The target is the bacterial PTS mannose/fructose/sorbose transporter subunit IIB.

Target sequence: MEGITHIRIDDRLIHGQVATMWTNELGATRIMVINDEVANNDMQKSLLRMAAPPNVSTSIITRETAVKNISSGKYKGQKVFIVVKSPLDILYLLNNGLDIKEINVGNMSAKSNTEVIKTTISVTKEEKEAFKELIERGVEVTAIMTPGAPKVYLKDSL

Starting binder: PTAAELFEMAVDIYQEQAGLIAEMVRSDPGSLAQGRRYFRRLQRKFRSHLRRVRAQGEREARRAAQ

All structures and binding effects described here are computed predictions, not measurements.

## Trial 1: Leu6→Tyr

Q: In the starting binder, the first baseline, Leu6 on helix 1 rests against the target's Met43. What does Leu6→Tyr do?

A: Computed binding goes up, and Tyr6 joins the baseline. Tyrosine keeps the Met43 contact and also reaches target Leu47, so its larger ring probably covers more of this nonpolar patch.

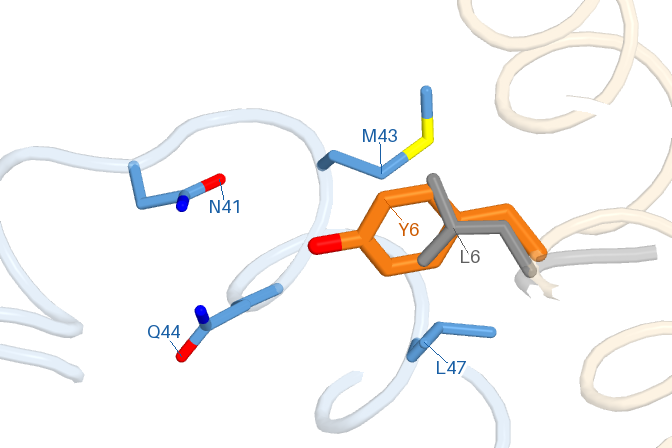
Leu6→Tyr, with the old side chain gray, the new one orange, and target Asn41, Met43, Gln44 and Leu47 blue. These views use one predicted model apiece and draw its polar contacts as dashes; only those that persist from model to model count as bonds in the text.

## Trial 2: Arg52→Pro

Q: Arg52, on the binder's helix 2, forms a salt bridge with target Asp42 and touches Met43. How does Arg52→Pro fare?

A: The mutation is expected to reduce affinity and is dropped. Proline still meets Met43, but the salt bridge disappears, and binder His49 loses contact with target Met50. The missing charge is a likely cause, and proline may also strain the helix.

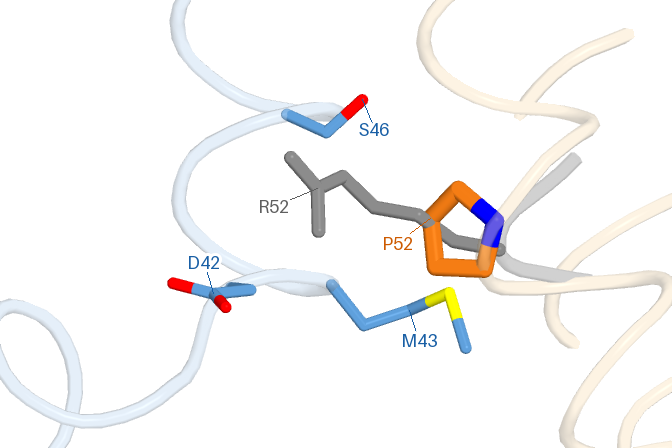
Arg52→Pro beside target Asp42, Met43 and Ser46.

## Trial 3: Arg52→Trp

Q: What if the same arginine, next to target Asp42 and Met43, becomes aromatic through Arg52→Trp?

A: Computed binding goes down, so Arg52 stays. Tryptophan lies against both residues without forming a salt bridge, and binder Gln17 stops packing against target Ala51. Both replacements suggest that a positive charge opposite Asp42 helps this baseline.

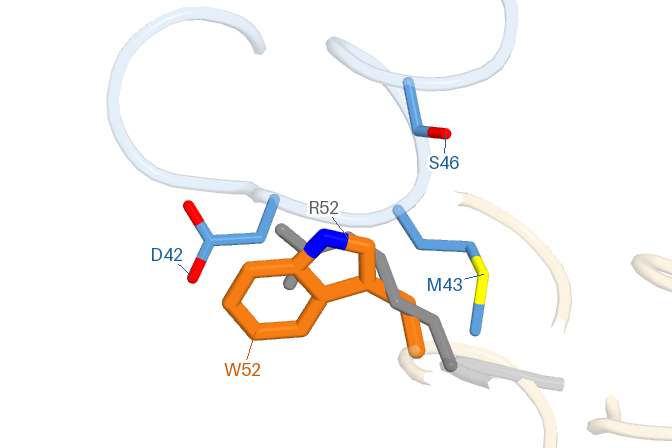
Arg52→Trp with target Asp42, Met43 and Ser46.

## Trial 4: His49→Ile

Q: Binder His49, on helix 2, touches target Met43, Ser46, Leu47 and Met50 and hydrogen-bonds to Ser46. What follows from His49→Ile?

A: Computed binding goes up sharply, and Ile49 is carried forward. Isoleucine gives up Met43 and the hydrogen bond but stays against Ser46, Leu47 and Met50. Binder Leu42 now reaches Met50, while binder Lys45 and Gln56 stop packing against target Arg49 and Met43, respectively. This largely hydrophobic surface probably suits a nonpolar side chain better than histidine, which is costly to remove from water.

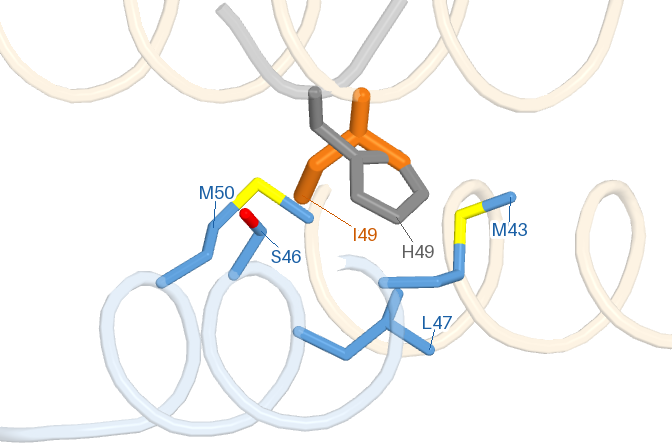
His49→Ile among target Met43, Ser46, Leu47 and Met50.

## Trial 5: Ile13→His

Q: From helix 1, binder Ile13 contacts target Leu47, Met50 and Ala51. What is the effect of Ile13→His?

A: It is expected to reduce affinity greatly and is not kept. Histidine touches Leu47 and Ala51 but misses Met50. A flat, polar ring seems a poor match for these nonpolar neighbours.

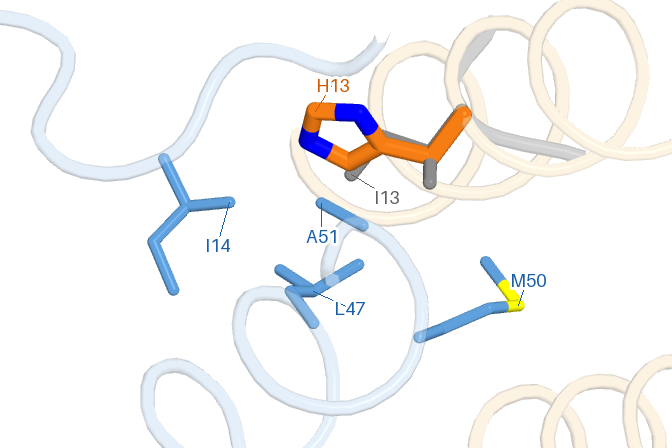
Ile13→His near target Ile14, Leu47, Met50 and Ala51.

## Trial 6: Ile13→Met

Q: Ile13→Met keeps a hydrophobic side chain facing target Leu47, Met50 and Ala51. How does it compare?

A: Computed binding goes down steeply, and Ile13 remains. Methionine retains only Leu47, although binder Arg52 gains a hydrogen bond to target Ser46. Hydrophobicity alone appears insufficient, and isoleucine's compact, branched shape probably matters.

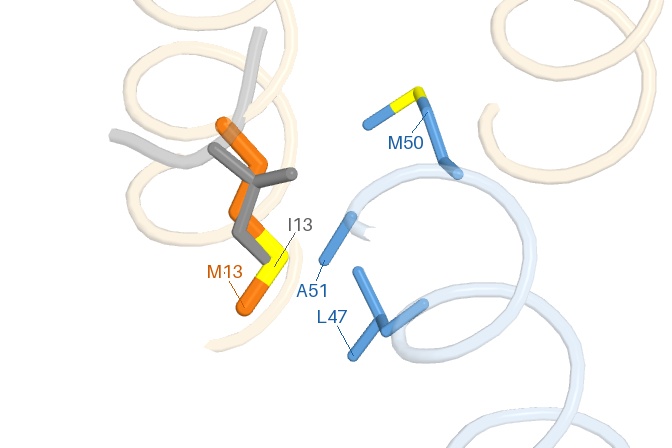
Ile13→Met with target Leu47, Met50 and Ala51.

## Trial 7: Tyr6→Gln

Q: In the current baseline, binder Tyr6 lies across target Met43, Gln44 and Leu47 and hydrogen-bonds to Gln44. What happens with Tyr6→Gln?

A: Computed binding goes down, so tyrosine is retained. Glutamine reaches only Met43, as leucine did, which supports the idea that the ring helps by spanning more of the target helix.

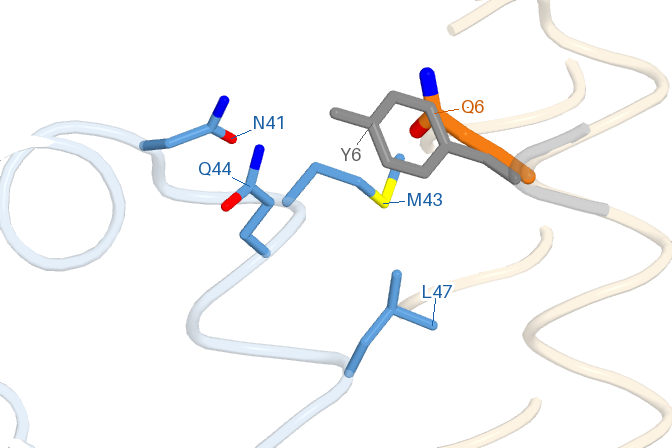
Tyr6→Gln beside target Asn41, Met43, Gln44 and Leu47.

## Trial 8: Tyr14→Phe

Q: Binder Tyr14, on helix 1, grazes target Met50. What comes of removing its hydroxyl with Tyr14→Phe?

A: Computed binding is about the same, and the baseline stands. Phenylalanine brushes Met50 just as lightly, while binder Arg52 picks up a hydrogen bond to target Ser46. The hydroxyl apparently contributes little.

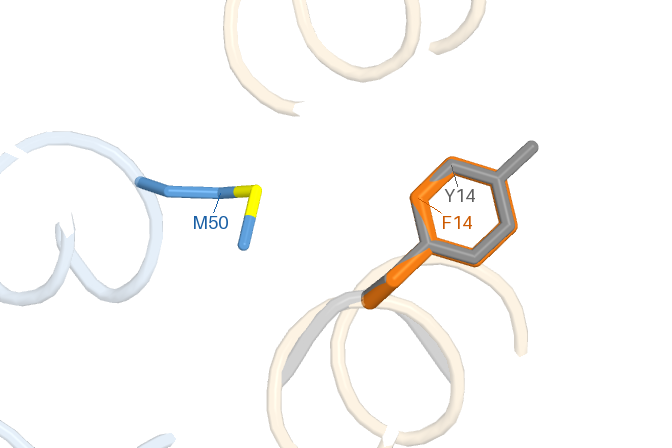
Tyr14→Phe next to target Met50.

## Trial 9: Ala10→Trp

Q: Binder Ala10, on helix 1, makes faint contact with target Leu47 and Met50. What does the added bulk of Ala10→Trp do?

A: The mutation is expected to reduce affinity severely and is discarded. No reliable bound arrangement is predicted, so contacts cannot explain the result. One possibility is that tryptophan has no room and forces the surfaces apart.

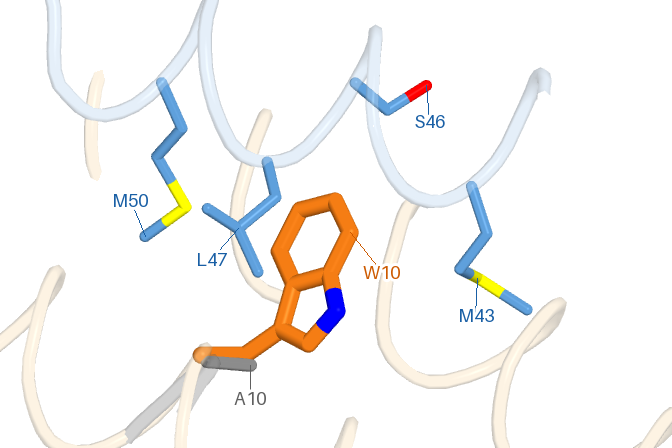
Ala10→Trp with target Met43, Ser46, Leu47 and Met50.

## Trial 10: Gln17→Phe

Q: Binder Gln17, on helix 1, touches target Ala51 and hydrogen-bonds to its backbone. How does Gln17→Phe affect the design?

A: Computed binding goes down a long way, so Gln17 is kept. The ring meets target Ala51 and Pro53, and binder Tyr38 gains a hydrogen bond to target Asn55, but the bond to Ala51 is lost. Phenylalanine may cover polar target groups without offering them a partner.

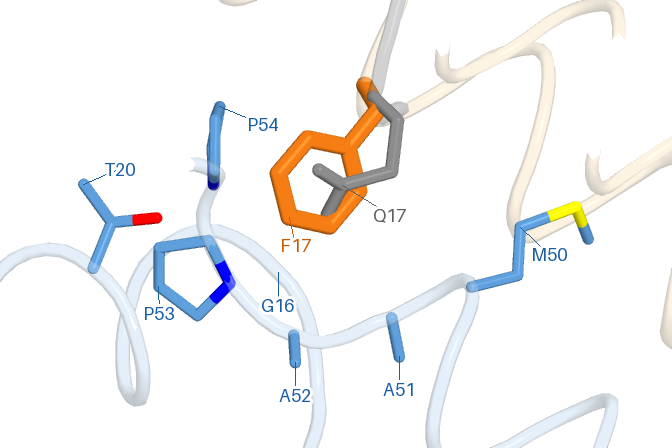
Gln17→Phe near target Thr20, Ala51, Ala52 and Pro53.

## Trial 11: Tyr38→Asn

Q: On helix 2, binder Tyr38 leans on Pro54 in a target loop. What results from Tyr38→Asn?

A: Predicted affinity hardly moves, and Tyr38 stays. Asparagine still touches Pro54, while binder Tyr6 and Arg52 gain hydrogen bonds to target Asn41 and Ser46, respectively. An aromatic ring seems optional here.

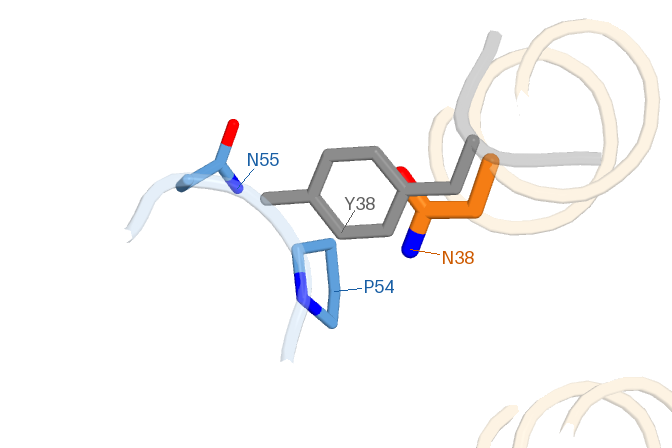
Tyr38→Asn beside target Pro54 and Asn55.

## Trial 12: Leu20→Ser

Q: Binder Leu20, on helix 1, skims the target's Gly16, Gln17 and Thr20. What does Leu20→Ser bring?

A: Computed binding holds roughly level, and the mutation is not adopted. Serine has no lasting target contact, and binder Gln17 shifts its hydrogen bonding from the backbone of target Ala51 to that of Met50 and Ala52. Leucine's glancing contacts are probably worth little.

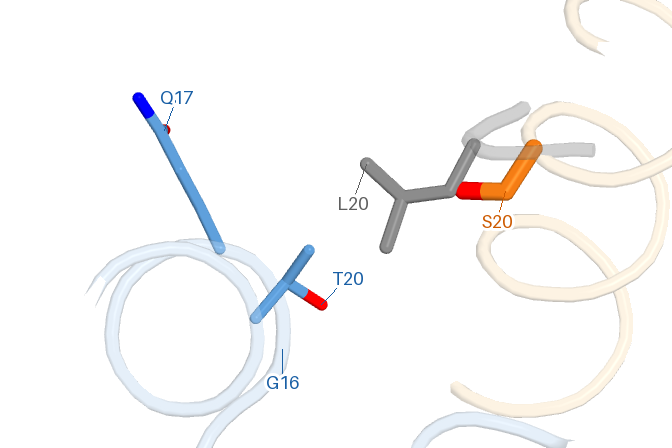
Leu20→Ser with target Gly16, Gln17 and Thr20.

## Trial 13: Lys45→Gln

Q: Binder Lys45, on helix 2, hydrogen-bonds to the backbone of target Arg49 and rests on Met50. How does Lys45→Gln fare?

A: It is expected to enhance affinity, and Gln45 enters the baseline. Glutamine keeps Met50 but loses the hydrogen bond, while binder Arg41 settles against target Pro54. Removing a positive charge near Arg49 may ease repulsion, though the contacts alone do not establish this.

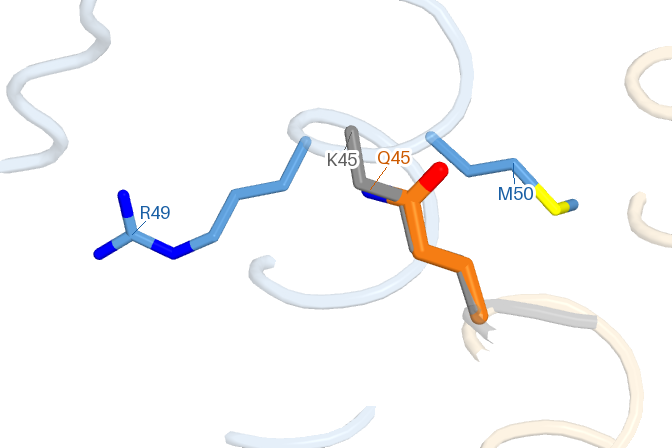
Lys45→Gln beside target Arg49 and Met50.

## Trial 14: Gln17→Arg

Q: Binder Gln17 now touches target Ala51 without the earlier hydrogen bond. What happens with Gln17→Arg?

A: Computed binding is essentially unchanged, so glutamine remains. Arginine keeps the Ala51 contact and hydrogen-bonds to target Thr20. Together with the phenylalanine result, this suggests that a larger side chain is acceptable if it is flexible and polar.

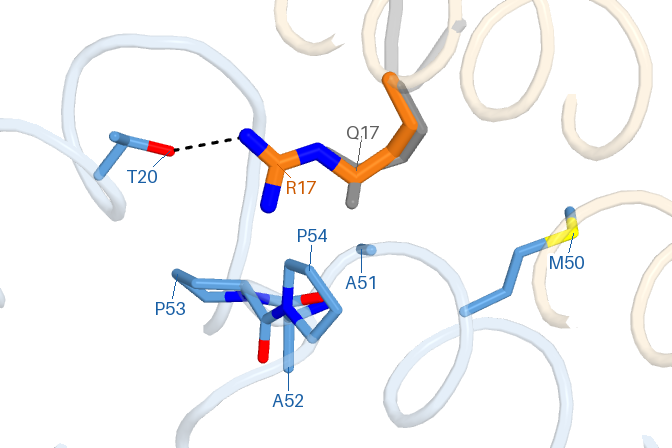
Gln17→Arg near target Thr20, Met50, Ala51 and Pro53.

## Trial 15: Gln15→Arg

Q: Binder Gln15, on helix 1, has no consistent target contact. What does adding a charge through Gln15→Arg do?

A: Expected affinity stays about level, and the baseline is unaltered. Arginine also finds no stable partner, presumably because this position lies outside the interface.

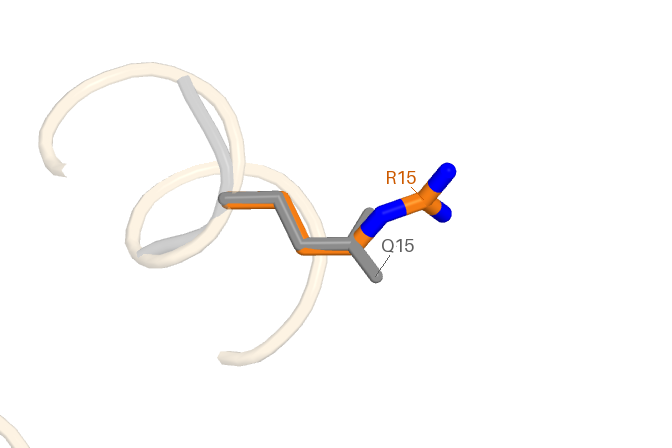
Gln15→Arg, with no target residue near enough to draw.

## Trial 16: Leu20→Gln

Q: In this baseline, binder Leu20 lightly brushes target Gln17 and Thr20. How does Leu20→Gln compare?

A: There is little change in computed binding, and Leu20 stays. Glutamine hydrogen-bonds to Thr20 and binder Arg52 gains contact with target Asp42, while binder Arg41 stops packing against target Pro54. A hydrogen bond at the rim may merely replace one with water.

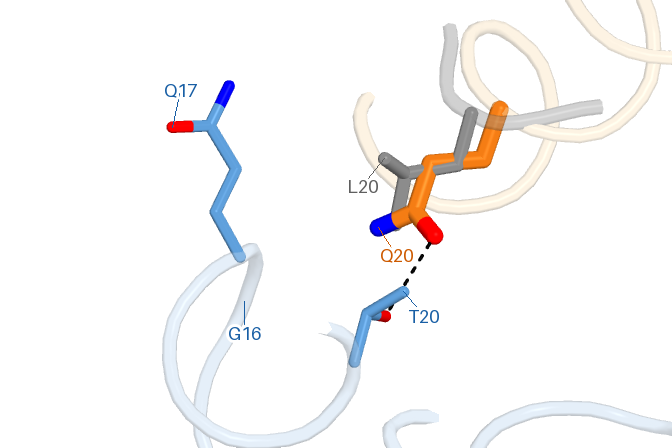
Leu20→Gln beside target Gly16, Gln17 and Thr20.

## Trial 17: Ile13→Phe

Q: Binder Ile13 still sits against target Leu47, Met50 and Ala51. What follows when Ile13→Phe puts a nonpolar ring there?

A: Computed binding goes down sharply, and isoleucine is retained. Phenylalanine touches Leu47 and Ala51, and binder Met9 gains contact with Leu47. Like histidine and methionine, the new residue misses Met50, which again points to shape as the requirement.

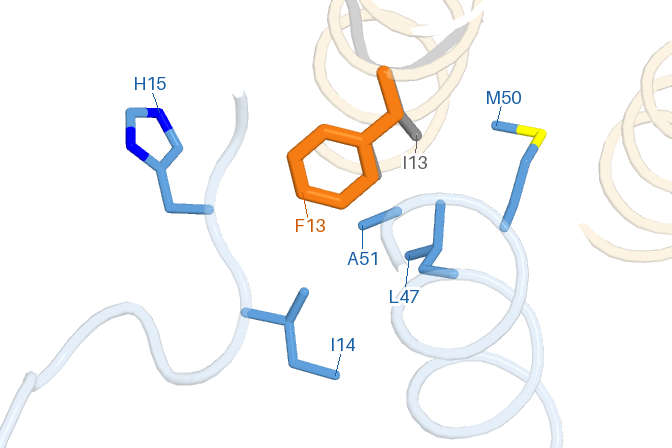
Ile13→Phe among target Ile14, His15, Leu47, Met50 and Ala51.

## Trial 18: Ile49→Asn

Q: Binder Ile49 contacts target Ser46, Leu47 and Met50. What is the effect of Ile49→Asn?

A: This mutation is expected to reduce affinity and is set aside. Asparagine touches Ser46 and Leu47 and hydrogen-bonds to Ser46, but loses Met50. Among other shifts, binder Tyr6 loses its hydrogen bond to target Gln44, and binder Gln56 replaces Val53 against target Met43. As with histidine, bonding to Ser46 seems worth less than a nonpolar fit.

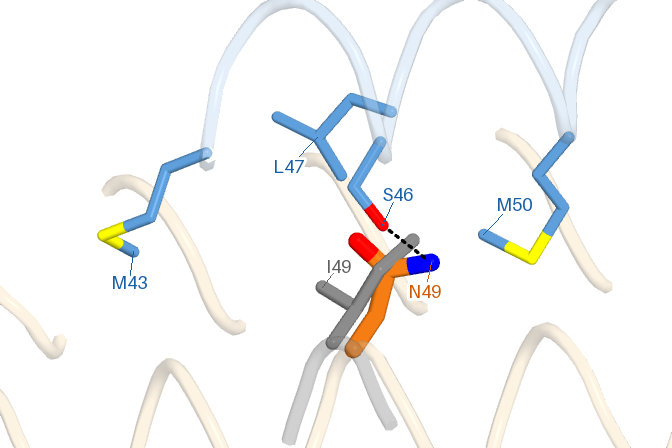
Ile49→Asn with target Met43, Ser46, Leu47 and Met50.

## What the predictions favor

The best design carries Leu6→Tyr, His49→Ile and Lys45→Gln, and its computed binding is far above that of the starting binder.

Final binder: PTAAEYFEMAVDIYQEQAGLIAEMVRSDPGSLAQGRRYFRRLQRQFRSILRRVRAQGEREARRAAQ

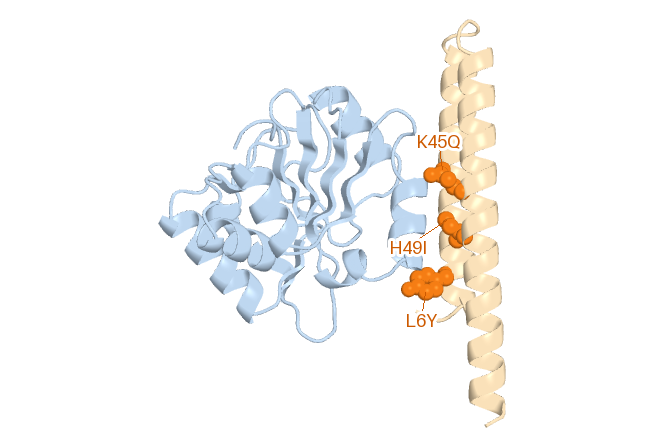
The final complex, with the target pale blue, the binder pale orange and the side chains that differ from the start as orange spheres.

The predictions favor a binder that covers the target's Met43, Leu47, Met50 and Ala51 with closely fitting, largely nonpolar side chains. Among the variants tried, that means isoleucine at binder positions 13 and 49 and tyrosine at position 6. Binder Leu42, Phe46 and Val53 complete this surface, and Glu16 and Arg41 hydrogen-bond to the target backbone, although no trial varies them.

Around that core, the models prefer neutral glutamine to lysine at binder position 45, and a flexible polar residue at 17. Arginine is preferred at 52, though its salt bridge is absent from the final model. Positions 14, 15, 20 and 38 tolerate the replacements tried.

The predictions argue against tryptophan at binder position 10, phenylalanine at 17, proline or tryptophan at 52, a different shape at 13, and a polar residue at 49, even one that makes a hydrogen bond.